User: The target is a pentapeptide repeat family protein from Microcystis.

Target sequence: MREADLSEAILWGADLSQVDFYRACLRDADLSGANLIEANLEATYLTKAVLNGVNLNSANLQQAVLIDTDFRSTSDQRTDLGKTNFCGADLNYANLSGSLLYRANFADCRLCLVNFRASPERDGFITDLTGASFRGADLSYADLRGAILEDVDLTDADLTWTLF

Starting nanobody, numbered sequentially like the target: QVQLVESGGGLVQAGGSLRLSCAASGYTDDILVMGWFRQAPGKEREGVAAMDLKRDEILYADSVKGRFTISRDKGKNTVYLQMDSLKPEDTATYYCAADSDRSKGSHPRHWGQGTQVTVSS

The two are predicted to dock like this:
């Protein structure tokens, strides 16, 4: 599915494990509950996509465009972004509140105005960034209040008005 | 290029009010956030109030919440800071800042020249 145009596609709960979406366009797509374990999403266009409750564990999202993308969990399925590689991606305005981000790689990401805030309204879903890297990332105006930040690497990150 | 011009600073007695304005000109369509920072002598620059121009979401420093109000004119590139119940601790140079979007890897932040606010006891 490299370079495919899947704009506005509805892919609820789809089994897309290990799919190769390199440079695919998924703008405004709805992938809620999809299985994307180990998928290749390098340089994809996901602006305003809905990824509620998605499993992206160990996926490659290097250089992806994730502006205004919604990663919030559903009532039935918590969003799993563990070990996901976001290196160099643009996540400005994205909502990752309440997601599992164990050892996710956000090095060199744009994360301006990103929402990592804990979401107690959904059974106490606390954003878990344990072991994540933000090396060189732009976290200006990001909201990390209530998130778990154990072993997080913030080396060279822009923390201008980052909320903790 | 973005240029920021602040106005409205001055000397005021404790308990008084001032209104700062910041006019942005130049290439303004990509501005994500406009806001106010301040720096007192011998201290680091700190955030005061900021506004996300896409969603109109507002952030305040805890020290000014309830006393200061950030606002803007829709359709204009002007942001205001209404400062009420001023305290001597609010004395600082106040800087307008704008953070612009760009396509890759850099985050240009533009600063005004600053306007002095002095609150006497």
């Amino acid at each position: 599915m490299r370079e495919a145009d899947l704009s506005e596609a509805i892919l609820w709960g789809a089994d897309l494990s290990q799919v190769d979406f390199y440079r695919a366009c998924l703008r405004d797509a709805d992938l809620s509950g999809a299985n994307l374990i180990e998928a290749n999403l390098e340089a994809t266009y996901l602006t305003k996509a809905v990824l509620n409750g998605v499993n992206l564990n160990s996926a490659n999202l290097q250089q992806a465009v994730l502006i205004d993308t919604d990663f919030r969990s559903t009532s039935d399925q918590r969003t799993d972004l563990g070990k996901t590689n976001f290196c160099g991606a643009d996540l400005n305005y994205a909502n990752l509140s309440g997601s599992l981000l164990y050892r996710a790689n956000f090095a060199d990401c744009r994360l301006c105005l990103v929402n990592f805030r804990a979401s107690p309204e959904r059974d106490g879903f606390i954003t878990d960034l344990t072991g994540a890297s933000f090396r060189g990332a732009d976290l200006s105006y990001a909201d990390l209040r209530g998130a778990i930040l154990e072993d997080v690497d913030l080396t060279d990150a822009d923390l201008t008005w980052t909320l903790f | 290029q973005v240029q920021l011009v602040e106005s409205g600073g001055g000397l005021v007695q404790a308990g008084g009010s001032l209104r700062l304005s910041c006019a942005a000109s130049g290439y303004t369509d990509d501005i994500l956030v406009m806001g106010w920072f301040r720096q007192a002598p011998g201290k680091e620059r700190e955030g005061v109030a900021a506004m996300d121009l896409k969603r109109d979401e507002i952030l305040y420093a805890d020290s000014v919440k309830g006393r200061f109000t950030i606002s803007r004119d829709k359709g204009k590139n002007t942001v205001y800071l209404q400062m009420d119940s001023l305290k001597p601790e609010d004395t600082a140079t106040y800087y307008c800042a704008a953070d612009s979007d760009r396509s890759k890897g850099s985050h240009p932040r533009h600063w005004g020249q600053g306007t002095q606010v002095t609150v006497s006891s």

Reply: All structures and effects on binding here are a model's predictions, presumably reasonable but not measured.

User: The first round changes the binder's Leu32 to Thr, Val33 to Pro, Asp99 to Tyr and Arg102 to Met. On the target, Leu32 touches Tyr93, Val33 touches Leu113 and Tyr141, Asp99 hydrogen-bonds to Tyr141, and Arg102 lies against Arg110. What happens?

Reply: This is a much poorer predicted binder, with no reliable placement on the target. Proline may distort CDR1, though no change is isolated.

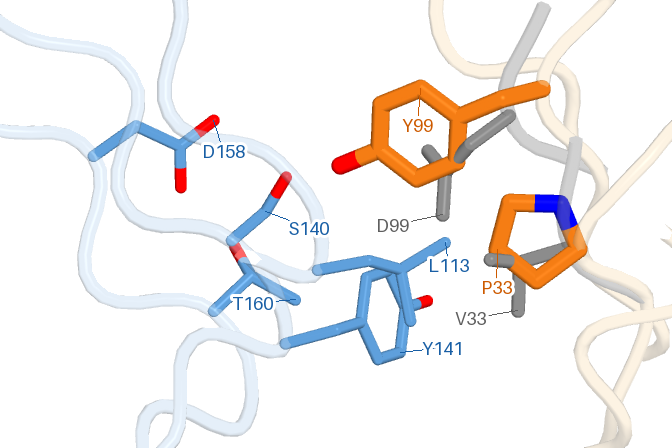
Asp99 to Tyr and Val33 to Pro are overlaid on the earlier pose near target Leu113 and Tyr141, with old side chains gray, new ones orange and target residues blue. Only one of the repeated predictions is pictured each time, with dashes for its possible hydrogen bonds; the text follows the consensus of the predictions, so the two can differ.

User: Back on the starting design, what about Leu32 to Glu, Ala50 to Phe and Arg109 to Thr? Ala50 touches target Trp161, while Arg109 pairs with target Asp158 and hydrogen-bonds to Thr160.

Reply: Computed binding drops sharply, and the pose is uncertain. Phenylalanine may crowd Trp161, and threonine cannot keep the salt bridge.

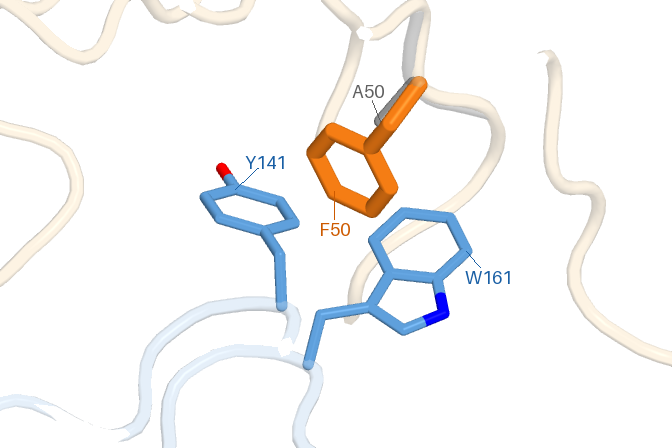
Ala50 to Phe is overlaid on the earlier pose beside target Tyr141 and Trp161.

User: And Ala50 to Pro, Leu59 to Ser, Arg102 to Trp and Gly105 to Glu? Leu59 rests on target Trp161 and Leu163; Gly105 has no lasting partner.

Reply: They are predicted to be very damaging, leaving no dependable pose. Proline and serine could undo the hydrophobic packing around Trp161.

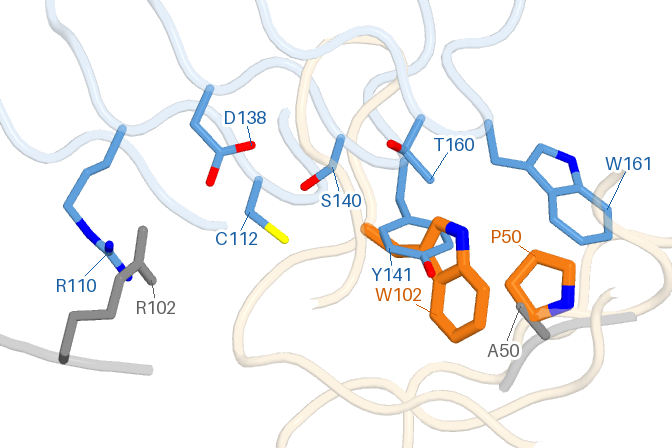
Arg102 to Trp and Ala50 to Pro are overlaid on the earlier pose near target Arg110 and Trp161.

User: Next come Asp52 to Tyr, Arg55 to Leu and Ser100 to Thr. Asp52 and Arg55 hydrogen-bond to target Tyr93, Arg55 also pairs with target Asp68, and Ser100 grazes target Arg110.

Reply: Expect a far weaker binder. The model finds no convincing arrangement, perhaps because CDR2 gives up those polar links.

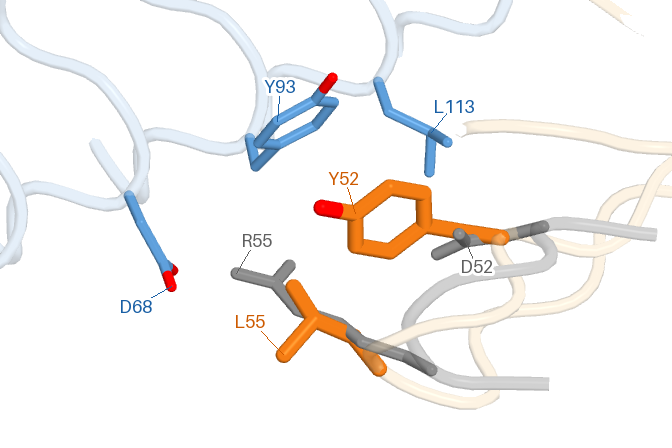
Asp52 to Tyr and Arg55 to Leu appear with target Asp68, Tyr93 and Leu113.

User: How about Leu59 to Trp, Asp99 to Tyr and Ser100 to Glu, at the sites by target Trp161, Tyr141 and Arg110?

Reply: These are predicted to weaken binding greatly. Added bulk might be responsible, but without a trustworthy pose, contacts cannot explain it.

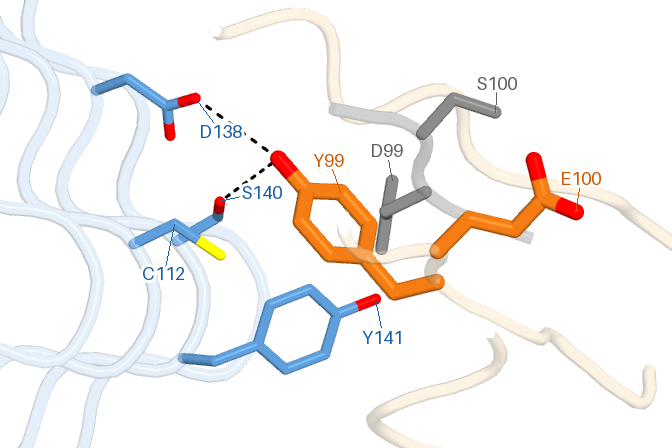
Asp99 to Tyr and Ser100 to Glu appear near target Asp138 and Tyr141.

User: What of Asp101 to Asn, Gly105 to Pro and His107 to Glu? Asp101 sits near target Asp90, Gly105 is free, and His107 brushes target Asp158.

Reply: Computed binding rises sharply, making this the running best. Asn101 hydrogen-bonds to target Asp90, Asn92 and Arg110, so a neutral amide plausibly turns repulsion into attraction. Pro105 meets target Gly136 and Ala137, Glu107 has no steady partner, and binder Arg102 now pairs with target Asp158. The three changes share the credit.

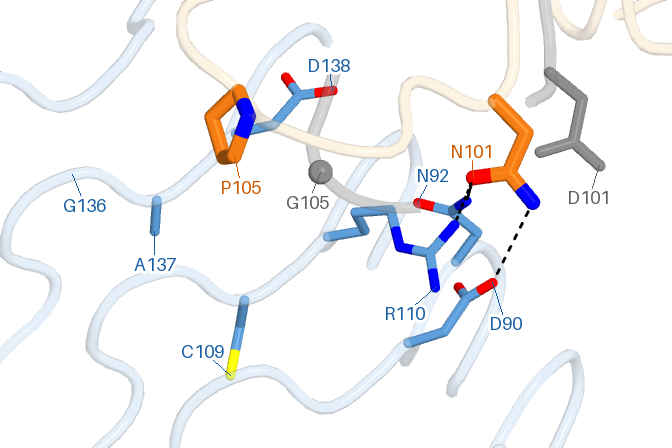
Asp101 to Asn and Gly105 to Pro appear with target Asp90, Asn92, Arg110, Gly136 and Ala137.

User: From there, what about Leu32 to Val, Arg55 to Lys, Leu59 to Asp and Asn101 to Ser? The old residues touch target Tyr93, Asp68, Trp161 and Asp90, respectively.

Reply: The result is a much poorer predicted binder with no settled pose. Shorter side chains may miss their partners, and aspartate probably suits Trp161 poorly.

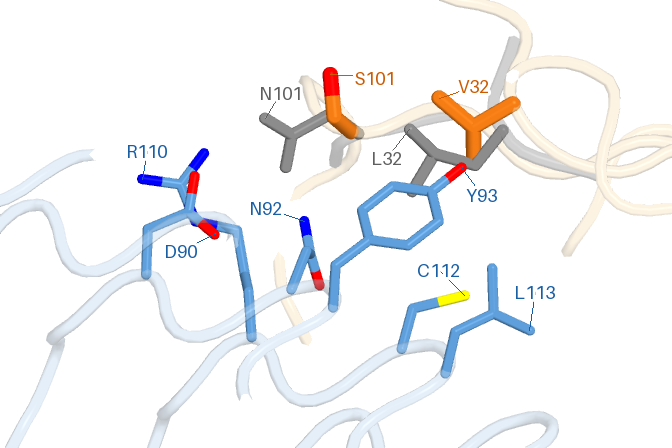
Asn101 to Ser and Leu32 to Val are overlaid on the earlier pose near target Asp90, Asn92 and Tyr93.

User: And Lys54 to Arg, Asn101 to Tyr and Arg102 to Ser? Lys54 pairs with target Asp68, Asn101 holds its hydrogen bonds, and Arg102 pairs with target Asp138 and Asp158.

Reply: Computed binding falls steeply. Arg54 keeps its salt bridge, but Ser102 loses those of Arg102, and Tyr101 offers only a backbone hydrogen bond to target Arg110. Either loss could matter.

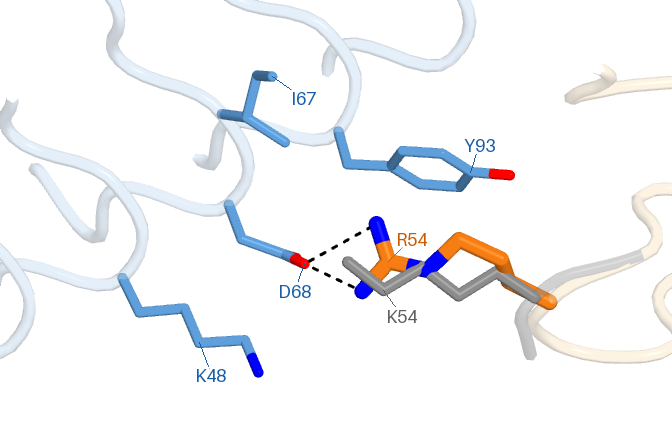
Lys54 to Arg appears with target Lys48, Asp68 and Tyr93.

User: What about Pro108 to Arg and Arg109 to Trp? Pro108 has no regular contact, while Arg109 holds target Asp158 and Thr160.

Reply: The pair is predicted to be very damaging, and no clear pose emerges. Losing the salt bridge may hurt in this setting.

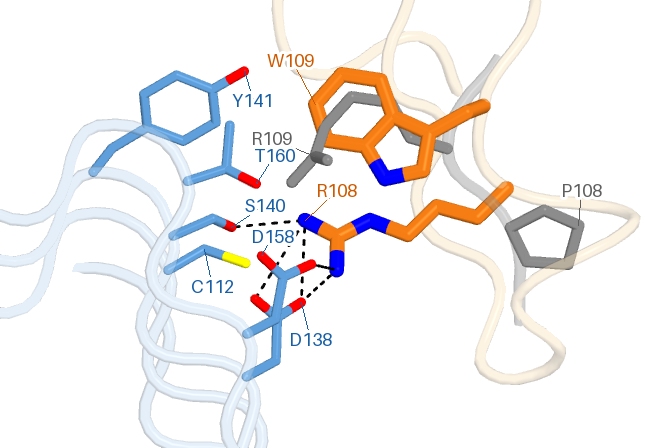
Arg109 to Trp and Pro108 to Arg appear near target Asp138, Tyr141 and Asp158.

User: Now take Lys54 to Arg, Arg102 to Ser, Ser103 to Pro and Pro108 to Arg. Lys54 and Arg102 have their salt bridges, Ser103 skims target Arg110, and Pro108 is free.

Reply: This is a better predicted binder and becomes the running best. Arg54 retains target Asp68, and Arg108 lies against target Asp138 and Arg110, despite the latter's like charge. Ser102 and Pro103 hardly engage, and Asp99 loses its bond to target Tyr141. Since Arg54 and Ser102 also appear in round eight, that drop may stem from replacing Asn101, though Pro103 or Arg108 could compensate here.

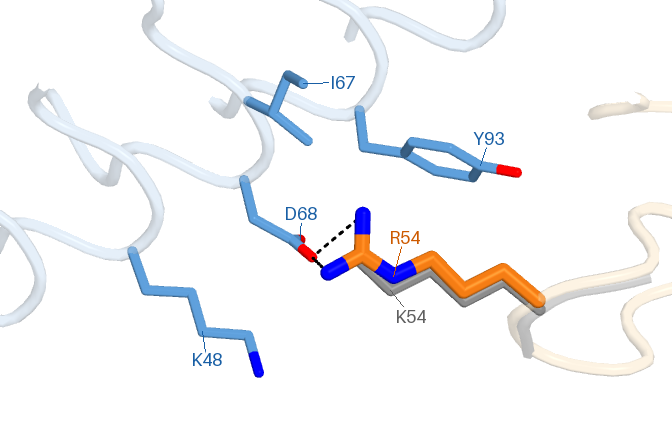
Lys54 to Arg is shown beside target Ile67, Asp68 and Tyr93.

User: On that design, what do Arg55 to Glu and Ser102 to Trp do? Arg55 holds target Asp68 and Tyr93; Ser102 just reaches target Arg110.

Reply: They are predicted to weaken binding severely, leaving the placement unresolved. Glutamate would probably repel Asp68, and tryptophan may also contribute.

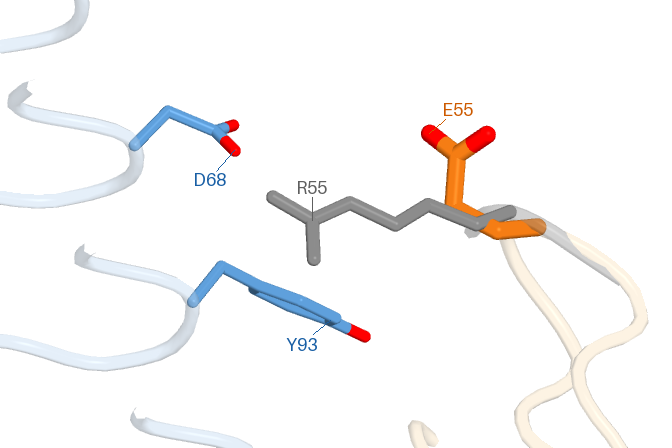
Arg55 to Glu appears with target Asp68 and Tyr93.

User: And Leu32 to Tyr, Arg55 to Thr, Leu59 to Phe and Asp99 to Lys? On the target, Leu32 touches Asn92, Tyr93 and Cys112, Arg55 holds Asp68, Leu59 touches Trp161, and Asp99 grazes Ser140 and Tyr141.

Reply: This is expected to be a much weaker binder. Lys99 gains salt bridges to target Asp138 and Asp158, and Phe59 packs more widely. However, Thr55 loses Asp68 and Tyr32 loses Asn92, which may outweigh those gains.

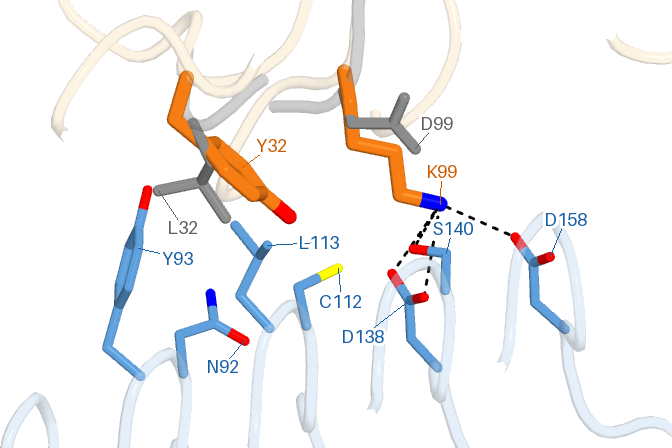
Leu32 to Tyr and Asp99 to Lys appear with target Tyr93, Asp138 and Asp158.

User: What about Val33 to Trp, Asn101 to Glu and Arg108 to Glu? These residues touch target Leu113, Asp90 and Asp138, respectively.

Reply: Computed binding goes far down, with no credible pose. Both glutamates would sit near target aspartates, suggesting repulsion.

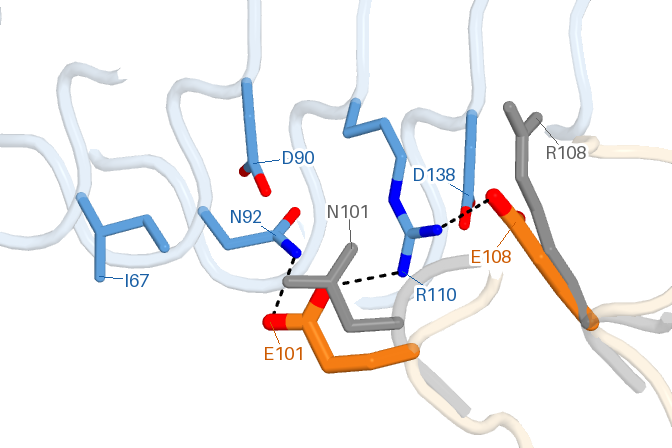
Asn101 to Glu and Arg108 to Glu appear with target Asp90, Arg110 and Asp138.

User: Next are Asp52 to Phe, Arg54 to Met and Pro103 to Trp. Asp52 hydrogen-bonds to target Tyr93, Arg54 pairs with target Asp68, and Pro103 brushes target Arg110.

Reply: They are predicted to be highly damaging. Phe52 packs against target Leu113 and Tyr141, but the hydrogen bond and salt bridge disappear, and binder Asn101 loses target Asp90. Hydrophobic contact apparently cannot replace these links.

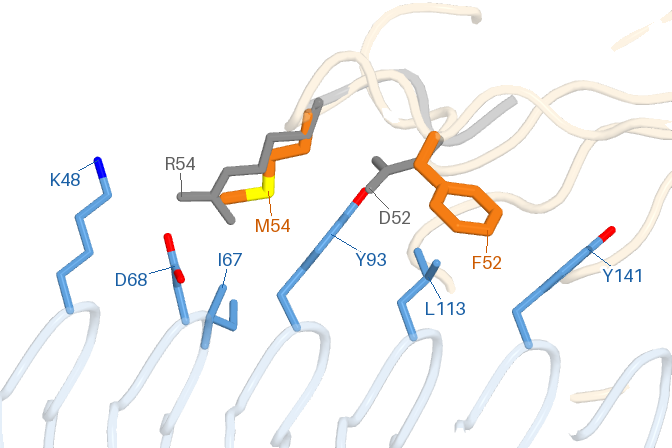
Asp52 to Phe and Arg54 to Met appear with target Asp68, Tyr93 and Leu113.

User: How do Arg108 to Tyr and Arg109 to Trp fare? The arginines contact target Asp138 and Asp158, respectively.

Reply: The variant is a far poorer predicted binder whose pose is undetermined. Removing both positive charges beside this acidic patch may cost too much.

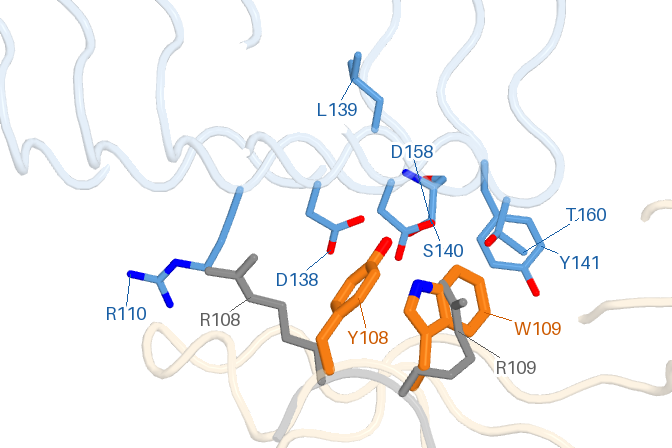
Arg108 to Tyr and Arg109 to Trp are overlaid on the earlier pose near target Asp138 and Asp158.

User: And Asp99 to His with Arg109 to Trp? Asp99 grazes target Ser140 and Tyr141, while Arg109 holds target Asp158 and Thr160.

Reply: They are predicted to strengthen binding, giving a new running best. His99 hydrogen-bonds to target Asp138 and packs against Cys112, Ser140 and Tyr141. Trp109 hydrogen-bonds to target Asp158 and rests on Tyr141 and Thr160. Both earlier Trp109 variants keep Asp99, so giving up the arginine may pay only when that nearby negative charge goes too.

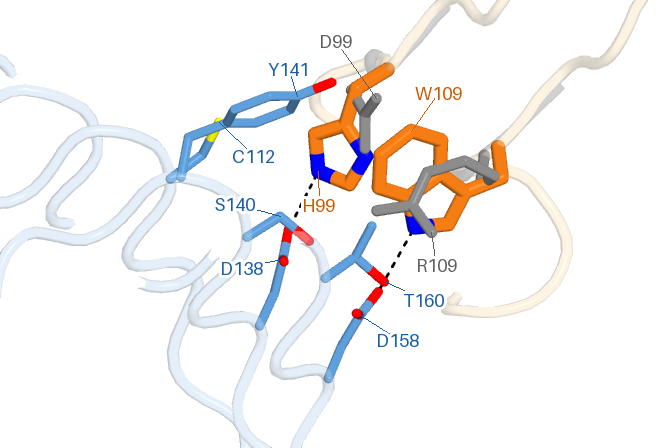
Arg109 to Trp and Asp99 to His appear with target Asp138, Tyr141 and Asp158.

User: From there, what about Leu32 to Pro, Arg55 to Pro and Pro103 to Ala? Leu32 touches target Asn92, Tyr93 and Cys112, Arg55 holds target Asp68, and Pro103 rests on target Arg110.

Reply: Expect a much weaker binder. Pro32 keeps only Tyr93, Pro55 disengages, and Ala103 scarcely reaches Arg110. Binder Asn101 also loses its bond to target Asn92, suggesting the disruption spreads.

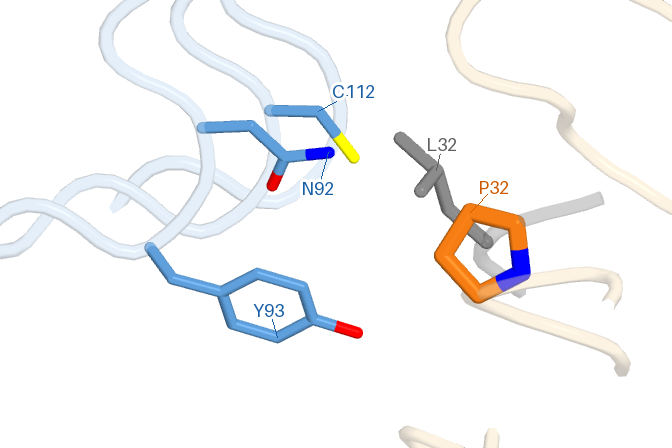
Leu32 to Pro appears with target Asn92, Tyr93 and Cys112.

User: Which design is best overall?

Reply: The one combining rounds six, ten and sixteen, a far better predicted binder than the start, with a confidently modelled interface.

Final sequence: QVQLVESGGGLVQAGGSLRLSCAASGYTDDILVMGWFRQAPGKEREGVAAMDLRRDEILYADSVKGRFTISRDKGKNTVYLQMDSLKPEDTATYYCAAHSNSPKPSERWHWGQGTQVTVSS

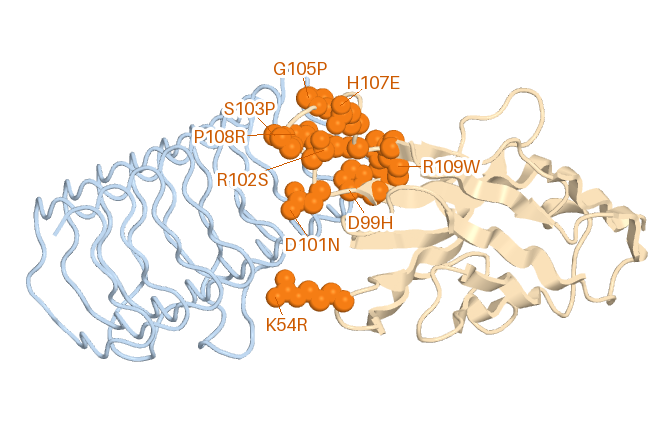
The final complex shows the target in pale blue, the binder in pale orange and side chains differing from the start as orange spheres.

User: What does this target want from a binder?

Reply: With the caveat that no change is tested alone, the predictions favor a neutral amide at binder position 101, bonding to target Asp90, Asn92 and Arg110. They favor positive side chains at 54 and 55 facing target Asp68, and Asp52 bonding to target Tyr93. Rings that donate hydrogen bonds, His99 and Trp109 together, suit target Asp138, Tyr141 and Asp158, with binder Arg108 alongside. Binder Leu32, Val33, Phe37, Ala50 and Leu59 supply hydrophobic packing across target Tyr93, Leu113, Tyr141 and Trp161.

The predictions argue against acidic residues facing the target's aspartates, replacing Arg55 or Asn101, and putting proline or large rings at binder positions 32, 33 and 50.